The target was the HTH marR-type domain-containing protein from Spartinivicinus.

Target sequence: MSDLKTDSLTSALQVFRDIDPSLTIDQLIVLLTLGKEGPLRSADIKQKLNLSHHNFADVIEPLFNGHTIRKQSNASFIESGTYADDHRQRVVYVNDDGMKVLKTALSHLS

Starting binder sequence: MQKIYVEIPEEDEKELLELLKKIEGQEDIAEALESGDFDFFYEFIGGVGTSIAKENGKLYFYLSIQPENEDNEELQKLYKFLKKIKERQQ

The two are predicted to dock like this:
Amino acid sequence: MSDLKTDSLTSALQVFRDIDPSLTIDQLIVLLTLGKEGPLRSADIKQKLNLSHHNFADVIEPLFNGHTIRKQSNASFIESGTYADDHRQRVVYVNDDGMKVLKTALSHLS
Amino acid sequence: MQKIYVEIPEEDEKELLELLKKIEGQEDIAEALESGDFDFFYEFIGGVGTSIAKENGKLYFYLSIQPENEDNEELQKLYKFLKKIKERQQ
Repeated sequence: MSDLKTDSLTSALQVFRDIDPSLTIDQLIVLLTLGKEGPLRSADIKQKLNLSHHNFADVIEPLFNGHTIRKQSNASFIESGTYADDHRQRVVYVNDDGMKVLKTALSHLS
Repeated sequence: MQKIYVEIPEEDEKELLELLKKIEGQEDIAEALESGDFDFFYEFIGGVGTSIAKENGKLYFYLSIQPENEDNEELQKLYKFLKKIKERQQ
């Protein structure tokens, strides 16, 4: 009971909050999932998170913009790319800036 | 920024495809729509978000246009077309 991870988790979440206080829990889960699993198609992300097709755009699109609803100018956290030799099978992945944020946040959870 | 999400009636699917084919950079979603081989497709390319989805035999379309693209004539034609469909559903 004395080894509760509350302070570590709070510190990790504050890294995300300092970058963009409008990030939602679903957006954090998208970033963590992509950071762990690597590139995924949009349909696979939607299925893994059990998101409706309506809500999917609201969740993922701000991560591409680097903005959600704040005036802060941030680089985007995710990008689209072509998977293997199939240029019609686009995937989403965490870019270098997004990985930097993930690594900083996760460093608090050691 | 302009955003719209709307169910596309069968009678409007042909015009939707024709409008999409005129928009540079949206070839992948136009091809997906024309083939019909999808349950869900989403892209964000060049400040434009697009999505097609099938649910219960119905087609749904999503469009977002970032401010830097709001002066694109073909995107505005598509946005207005979608708005008219949505208004008819009110």

All structures and binding effects described here were predicted computationally, and none was measured in an experiment.

The first variant changed binder tyrosine 42 to threonine, glutamate 55 to serine and tyrosine 60 to serine. Predicted affinity decreased, and the starting design remained the baseline. On binder strand 2, Tyr42 had lain against target Phe56, Ala57 and Ile60, hydrogen-bonding to target Glu61 and, by a backbone bond, to target Ser42. The shorter threonine only grazed this surface, and binder Tyr62 and Ser64 also lost their bonds to Glu61. Ser55 let go of target His53, although binder Ser60 and Ser51 gained hydrogen bonds to it. Removing the ring at position 42 was a plausible cause, but it was not isolated.

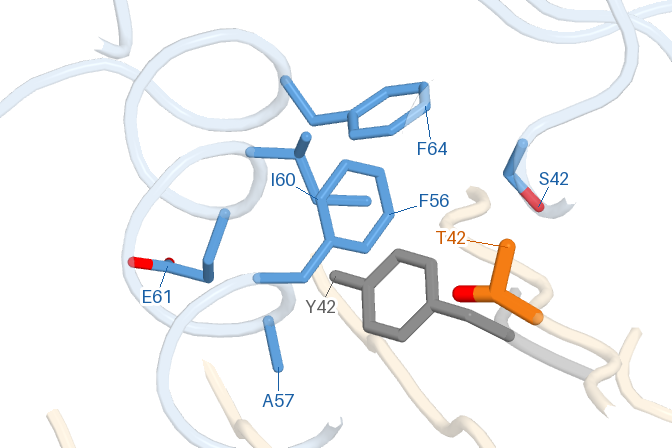
Binder tyrosine 42 to threonine, with the old side chain in gray, the new one in orange and target residues, including Phe56, Ile60 and Glu61, in blue. Dashes in these pictures mark polar contacts in a single prediction; the text goes by what most predictions agree on, which may be fewer bonds.

Changing binder phenylalanine 40 to leucine lowered predicted affinity. Leucine at this strand 2 position touched the same target residues: Ser42, Ala43, Lys46, His53 and Phe56. However, binder Tyr42 lost its backbone bond to target Ser42, and binder Glu43 no longer rested against target Arg90. New contacts with target His87 and Arg88 did not compensate. The flat phenyl ring may have seated the strand better than a branched side chain could.

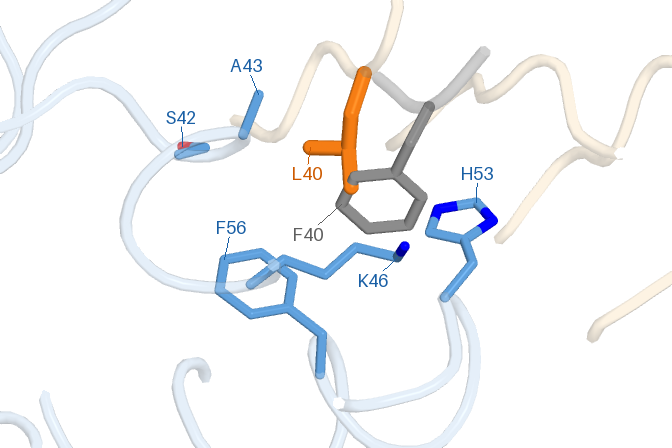
Binder phenylalanine 40 to leucine, among target Ser42, Ala43, Lys46, His53 and Phe56.

A variant combining binder tyrosine 42 to asparagine with glutamate 55 to leucine showed a large decrease in predicted affinity. It could not be placed reliably on the target, so its contacts were unknown. Small, polar asparagine was unlikely to cover target Phe56, Ala57 and Ile60 as tyrosine had, and a leucine side chain could not reproduce the hydrogen bond to target His53.

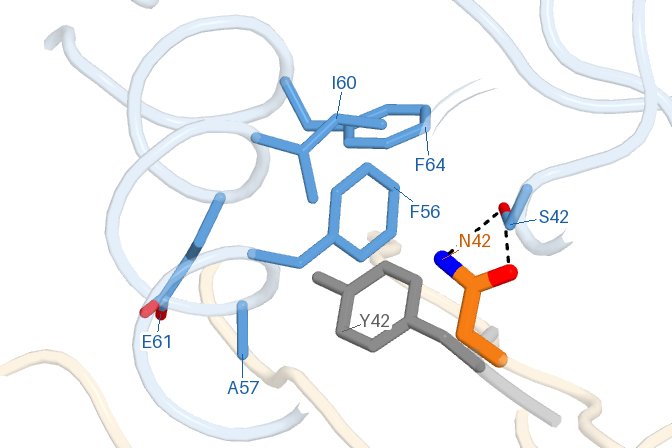
Binder tyrosine 42 to asparagine, shown with target Ser42, Phe56, Ile60 and Glu61.

Binder aspartate 28 to threonine, glutamate 55 to histidine and serine 64 to histidine were tried together, and predicted affinity decreased sharply. On helix 2, Thr28 touched target Arg90 but could not form aspartate's salt bridge. His55 stayed against target His53 without the hydrogen bond, while the bulkier His64, on strand 4, kept the bond to target Glu61 and lay against it. Lost polar interactions or crowding near Glu61 may have contributed, but the effects could not be separated.

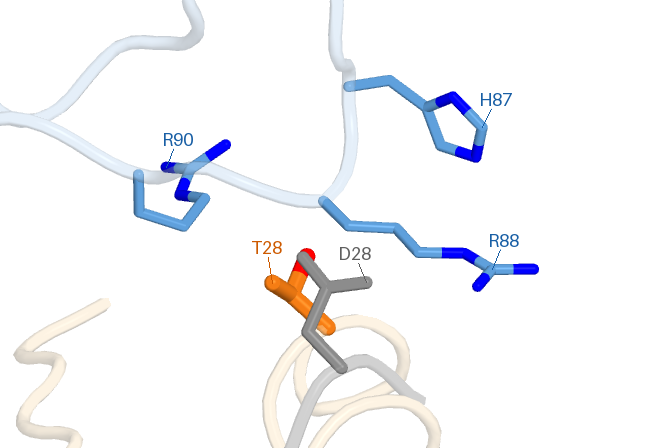
Binder aspartate 28 to threonine, near target His87, Arg88 and Arg90.

The next variant changed binder glutamate 43 to methionine and phenylalanine 44 to glutamate, both on strand 2. Predicted affinity decreased. Neutral Met43 still touched target Arg90 but gave up the salt bridge. Phe44 had covered target Glu61 and Phe64; Glu44 kept the Phe64 contact and bonded to target Asn65, but put a negative charge beside Glu61. Binder Tyr42 and Tyr62 lost their hydrogen bonds to Glu61, consistent with repulsion disturbing that site.

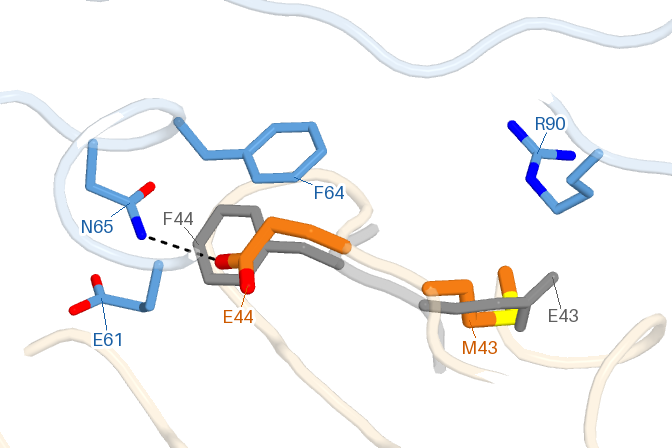
Binder phenylalanine 44 to glutamate and glutamate 43 to methionine, with target Glu61, Phe64, Asn65 and Arg90.

Pairing binder tyrosine 5 to leucine with glutamate 43 to aspartate increased predicted affinity, and this variant became the baseline. On strand 1, Leu5 touched target His53 and His54, as tyrosine had. Asp43 kept the salt bridge to target Arg90 and added a hydrogen bond to target Ser80. The shorter acid may have been better placed to engage both partners, although neither substitution was tested alone.

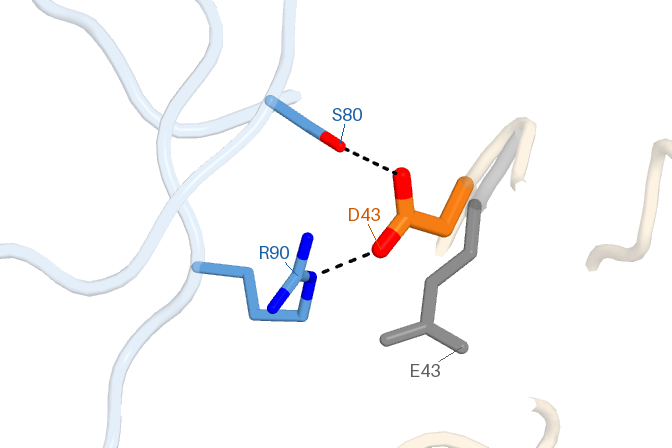
Binder glutamate 43 to aspartate, beside target Ser80 and Arg90.

With binder glutamate 55 changed to lysine, predicted affinity decreased. The strand 3 glutamate had rested on target His53 and hydrogen-bonded to it, whereas lysine made no lasting contact. Binder Tyr60 also left His53, and new contacts from binder Ser51 did not make up the difference. An acid probably suited the histidine better than a positive side chain unable to accept a hydrogen bond.

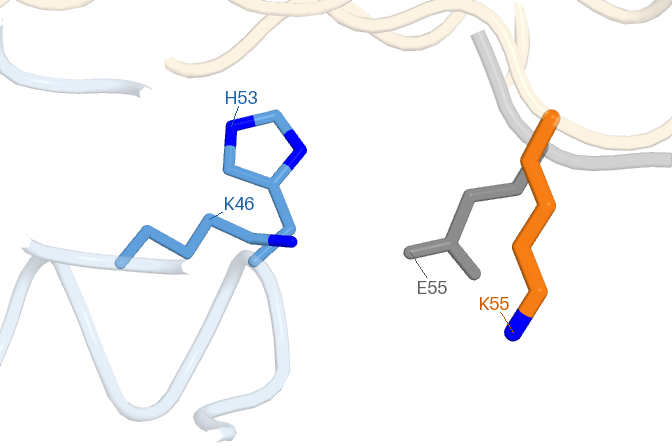
Binder glutamate 55 to lysine, near target Lys46 and His53.

Binder glutamine 66 to alanine, a loop substitution, produced a large decrease in predicted affinity. Glutamine had only brushed target Glu61 and His67, and alanine had no consistent partner. Elsewhere, binder Glu55 and Tyr60 lost contact with target His53, while binder Ser51 gained a bond to it. The contacts at position 66 did not explain so large an effect.

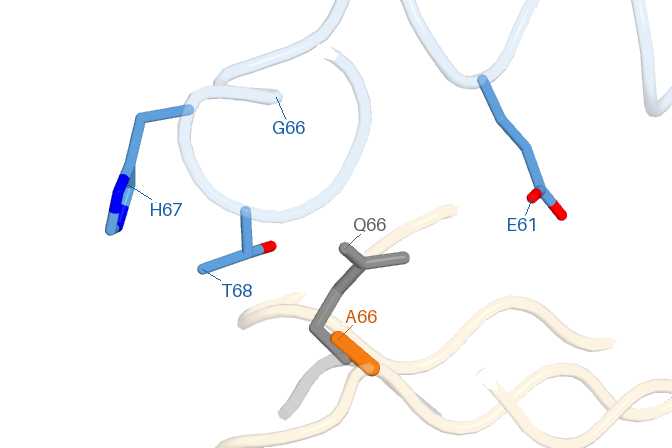
Binder glutamine 66 to alanine, with target Glu61, Gly66, His67 and Thr68.

Another variant combined binder aspartate 28 to glutamate, phenylalanine 40 to lysine and glutamate 55 to tyrosine. Predicted affinity dropped steeply, and no dependable arrangement of the complex emerged. Lysine would have replaced a well-surrounded ring with a positive charge near target Lys46, a plausible penalty. The variant also lengthened the acid facing target Arg90 and removed the one facing target His53, so no single cause was established.

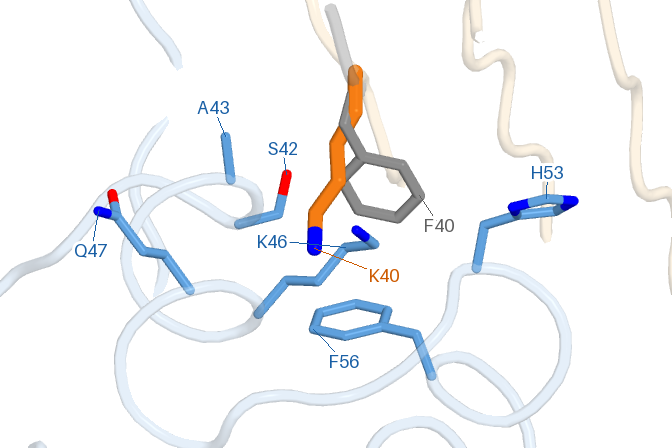
Binder phenylalanine 40 to lysine, with the variant superimposed on the earlier design's pose beside target Lys46, His53 and Phe56.

Changing binder phenylalanine 40 to tryptophan, aspartate 43 to glutamate and glutamate 55 to lysine greatly decreased predicted affinity. The binder's position on the target became uncertain. Lys55 had already been unfavorable alone, and Glu43 had previously lacked the bond to target Ser80. Tryptophan may also have been too large for the space around target Lys46, His53 and Phe56.

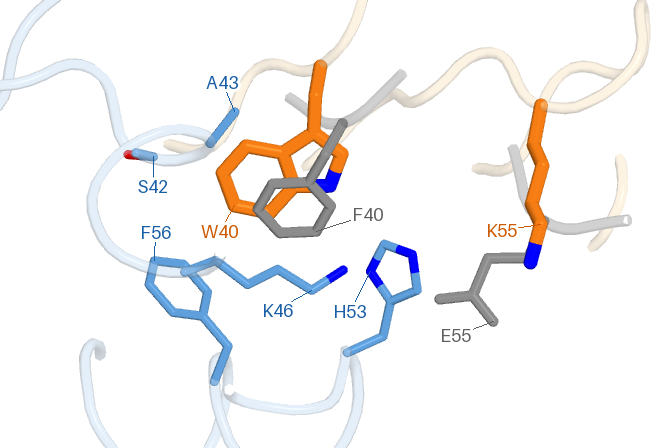
Binder phenylalanine 40 to tryptophan and glutamate 55 to lysine, with target Lys46, His53 and Phe56.

Binder alanine 32 to valine, phenylalanine 44 to tyrosine and glutamate 55 to aspartate were introduced together. Predicted affinity increased, and all three entered the baseline. Val32, on helix 2, reached target Arg88, where alanine had made no stable contact. Tyr44 still covered target Glu61 and Phe64 and gained a backbone hydrogen bond to target Ser80. Asp55 stayed against target His53, though without a hydrogen bond in this model. The added contacts offered a possible explanation, but the gain could not be assigned to one substitution.

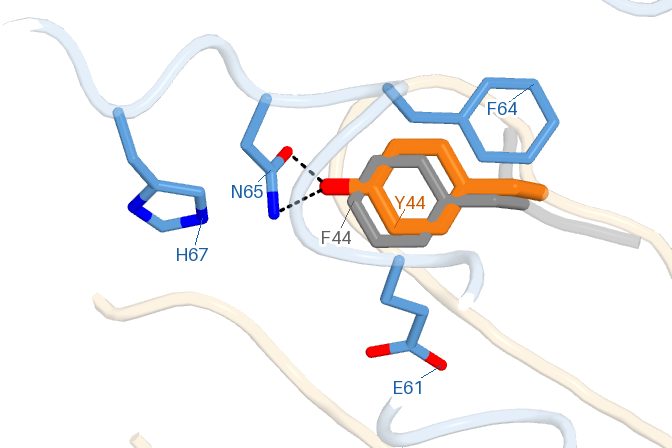
Binder phenylalanine 44 to tyrosine, beside target Glu61, Phe64, Asn65 and His67.

The single substitution of binder phenylalanine 40 to isoleucine caused a large decrease in predicted affinity. No trustworthy complex was obtained. Together with the leucine result, this suggested that hydrophobicity alone was insufficient, and that the site beside target His53 and Phe56 favored the shape of a phenyl ring.

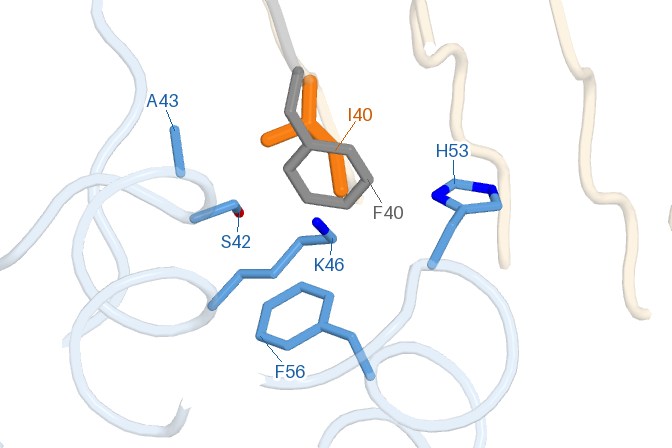
Binder phenylalanine 40 to isoleucine, among target Ser42, Ala43, Lys46, His53 and Phe56.

When binder tyrosine 42 was changed to leucine, predicted affinity decreased sharply. Tyrosine had spanned target Phe56, Ala57, Ile60, Glu61 and Phe64 in the baseline, whereas the variant could not be positioned with confidence. Like threonine and asparagine, leucine lacked the broad ring and distant hydroxyl that probably allowed tyrosine to cover this helix while bonding to Glu61.

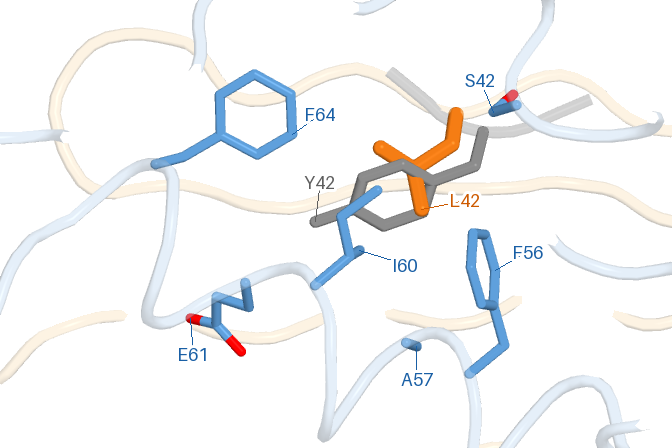
Binder tyrosine 42 to leucine, with target Phe56, Ala57, Ile60, Glu61 and Phe64.

A variant carrying binder leucine 5 to tyrosine, valine 32 to isoleucine and tyrosine 44 to phenylalanine left predicted affinity about the same and was not retained. Tyr5 added a hydrogen bond to target His53, while Ile32 lost the contact with target Arg88. Phe44 touched target Asn65 but lacked the backbone bond to target Ser80, and contacts with target His87 and Arg90 thinned. These changes may have offset one another, or each may have mattered little.

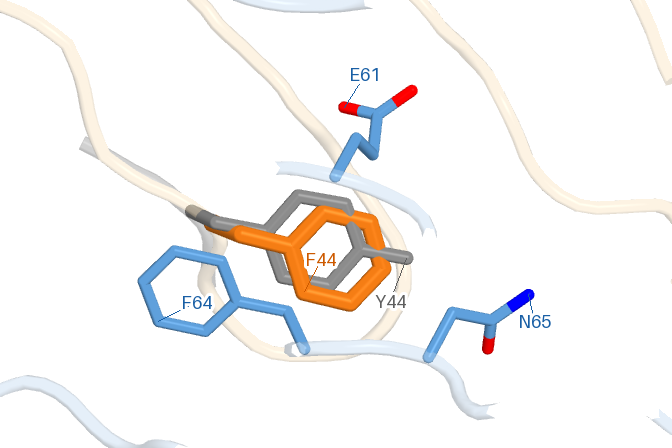
Binder tyrosine 44 to phenylalanine, near target Glu61, Phe64 and Asn65.

Changing binder aspartate 28 to serine increased predicted affinity, giving a new baseline. Aspartate had formed a salt bridge with target Arg90 and a hydrogen bond with target His87. Serine gave up the salt bridge, remained against Arg90 and bonded to the backbone of His87. A compact hydrogen-bond donor may have fitted this target loop better than an acid. Threonine had not made that backbone bond, although it was tested in a different background with other substitutions.

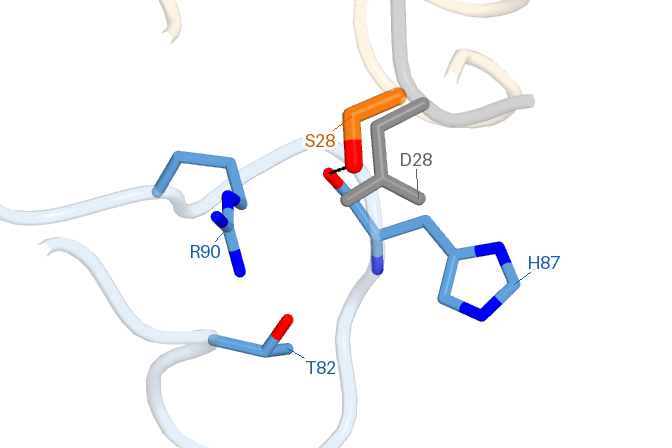
Binder aspartate 28 to serine, beside target Thr82, His87 and Arg90.

Binder tyrosine 44 to phenylalanine was then tested alone. Predicted affinity was essentially unchanged, and the baseline kept tyrosine. Phenylalanine preserved the contacts with target Glu61 and Phe64 and the backbone bond to target Ser80, and it touched target Asn65 instead of hydrogen-bonding to it. The hydroxyl therefore appeared to contribute little.

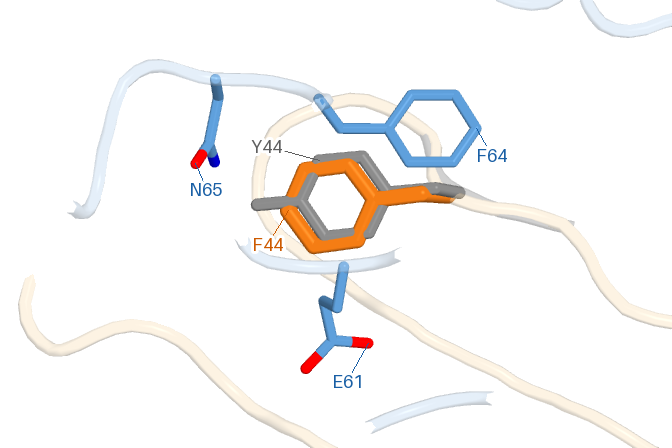
Binder tyrosine 44 to phenylalanine, shown with target Glu61, Phe64 and Asn65.

The substitution of binder glutamine 66 to leucine made no appreciable difference to predicted affinity and was not carried forward. Leucine lay against target Asn65 and His67, where glutamine had only skimmed Asn65. Given the alanine result, side-chain size may have mattered more than polarity in this binder loop.

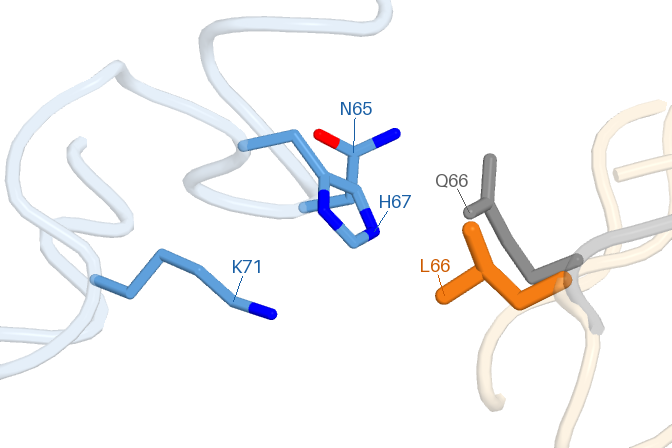
Binder glutamine 66 to leucine, near target Asn65, His67 and Lys71.

The best design carried tyrosine 5 to leucine, aspartate 28 to serine, alanine 32 to valine, glutamate 43 to aspartate, phenylalanine 44 to tyrosine and glutamate 55 to aspartate. Its predicted affinity was far higher than that of the starting design, and its interface was modelled with confidence.

Final binder sequence: MQKILVEIPEEDEKELLELLKKIEGQESIAEVLESGDFDFFYDYIGGVGTSIAKDNGKLYFYLSIQPENEDNEELQKLYKFLKKIKERQQ

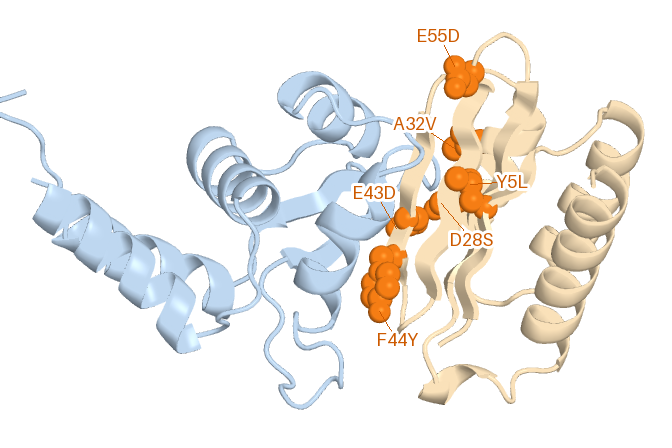
The whole final complex, with the target in pale blue, the binder in pale orange and side chains that differ from the start as orange spheres.

Overall, the predictions favored an interface built on binder strand 2. Position 40 preferred phenylalanine against target Lys46, His53 and Phe56, and position 42 preferred tyrosine across target Phe56, Ala57 and Ile60. Binder Tyr42, Tyr62 and Ser64 all supplied hydrogen bonds to target Glu61. Aspartate at binder position 43 engaged both target Ser80 and Arg90, while either tyrosine or phenylalanine at position 44 served over target Phe64. Around this core, the favored design had serine at position 28 for the backbone of target His87, valine at 32 against target Arg88 and an acid at 55, where aspartate hydrogen-bonded to target His53 in the final model.

On the binder, the predictions disfavored leucine or isoleucine at position 40, loss of the tyrosine at 42, lysine at 55 and alanine at 66. With less certainty, because the evidence came from combined substitutions, they also argued against placing a negative charge beside target Glu61 or a positive charge beside target Lys46.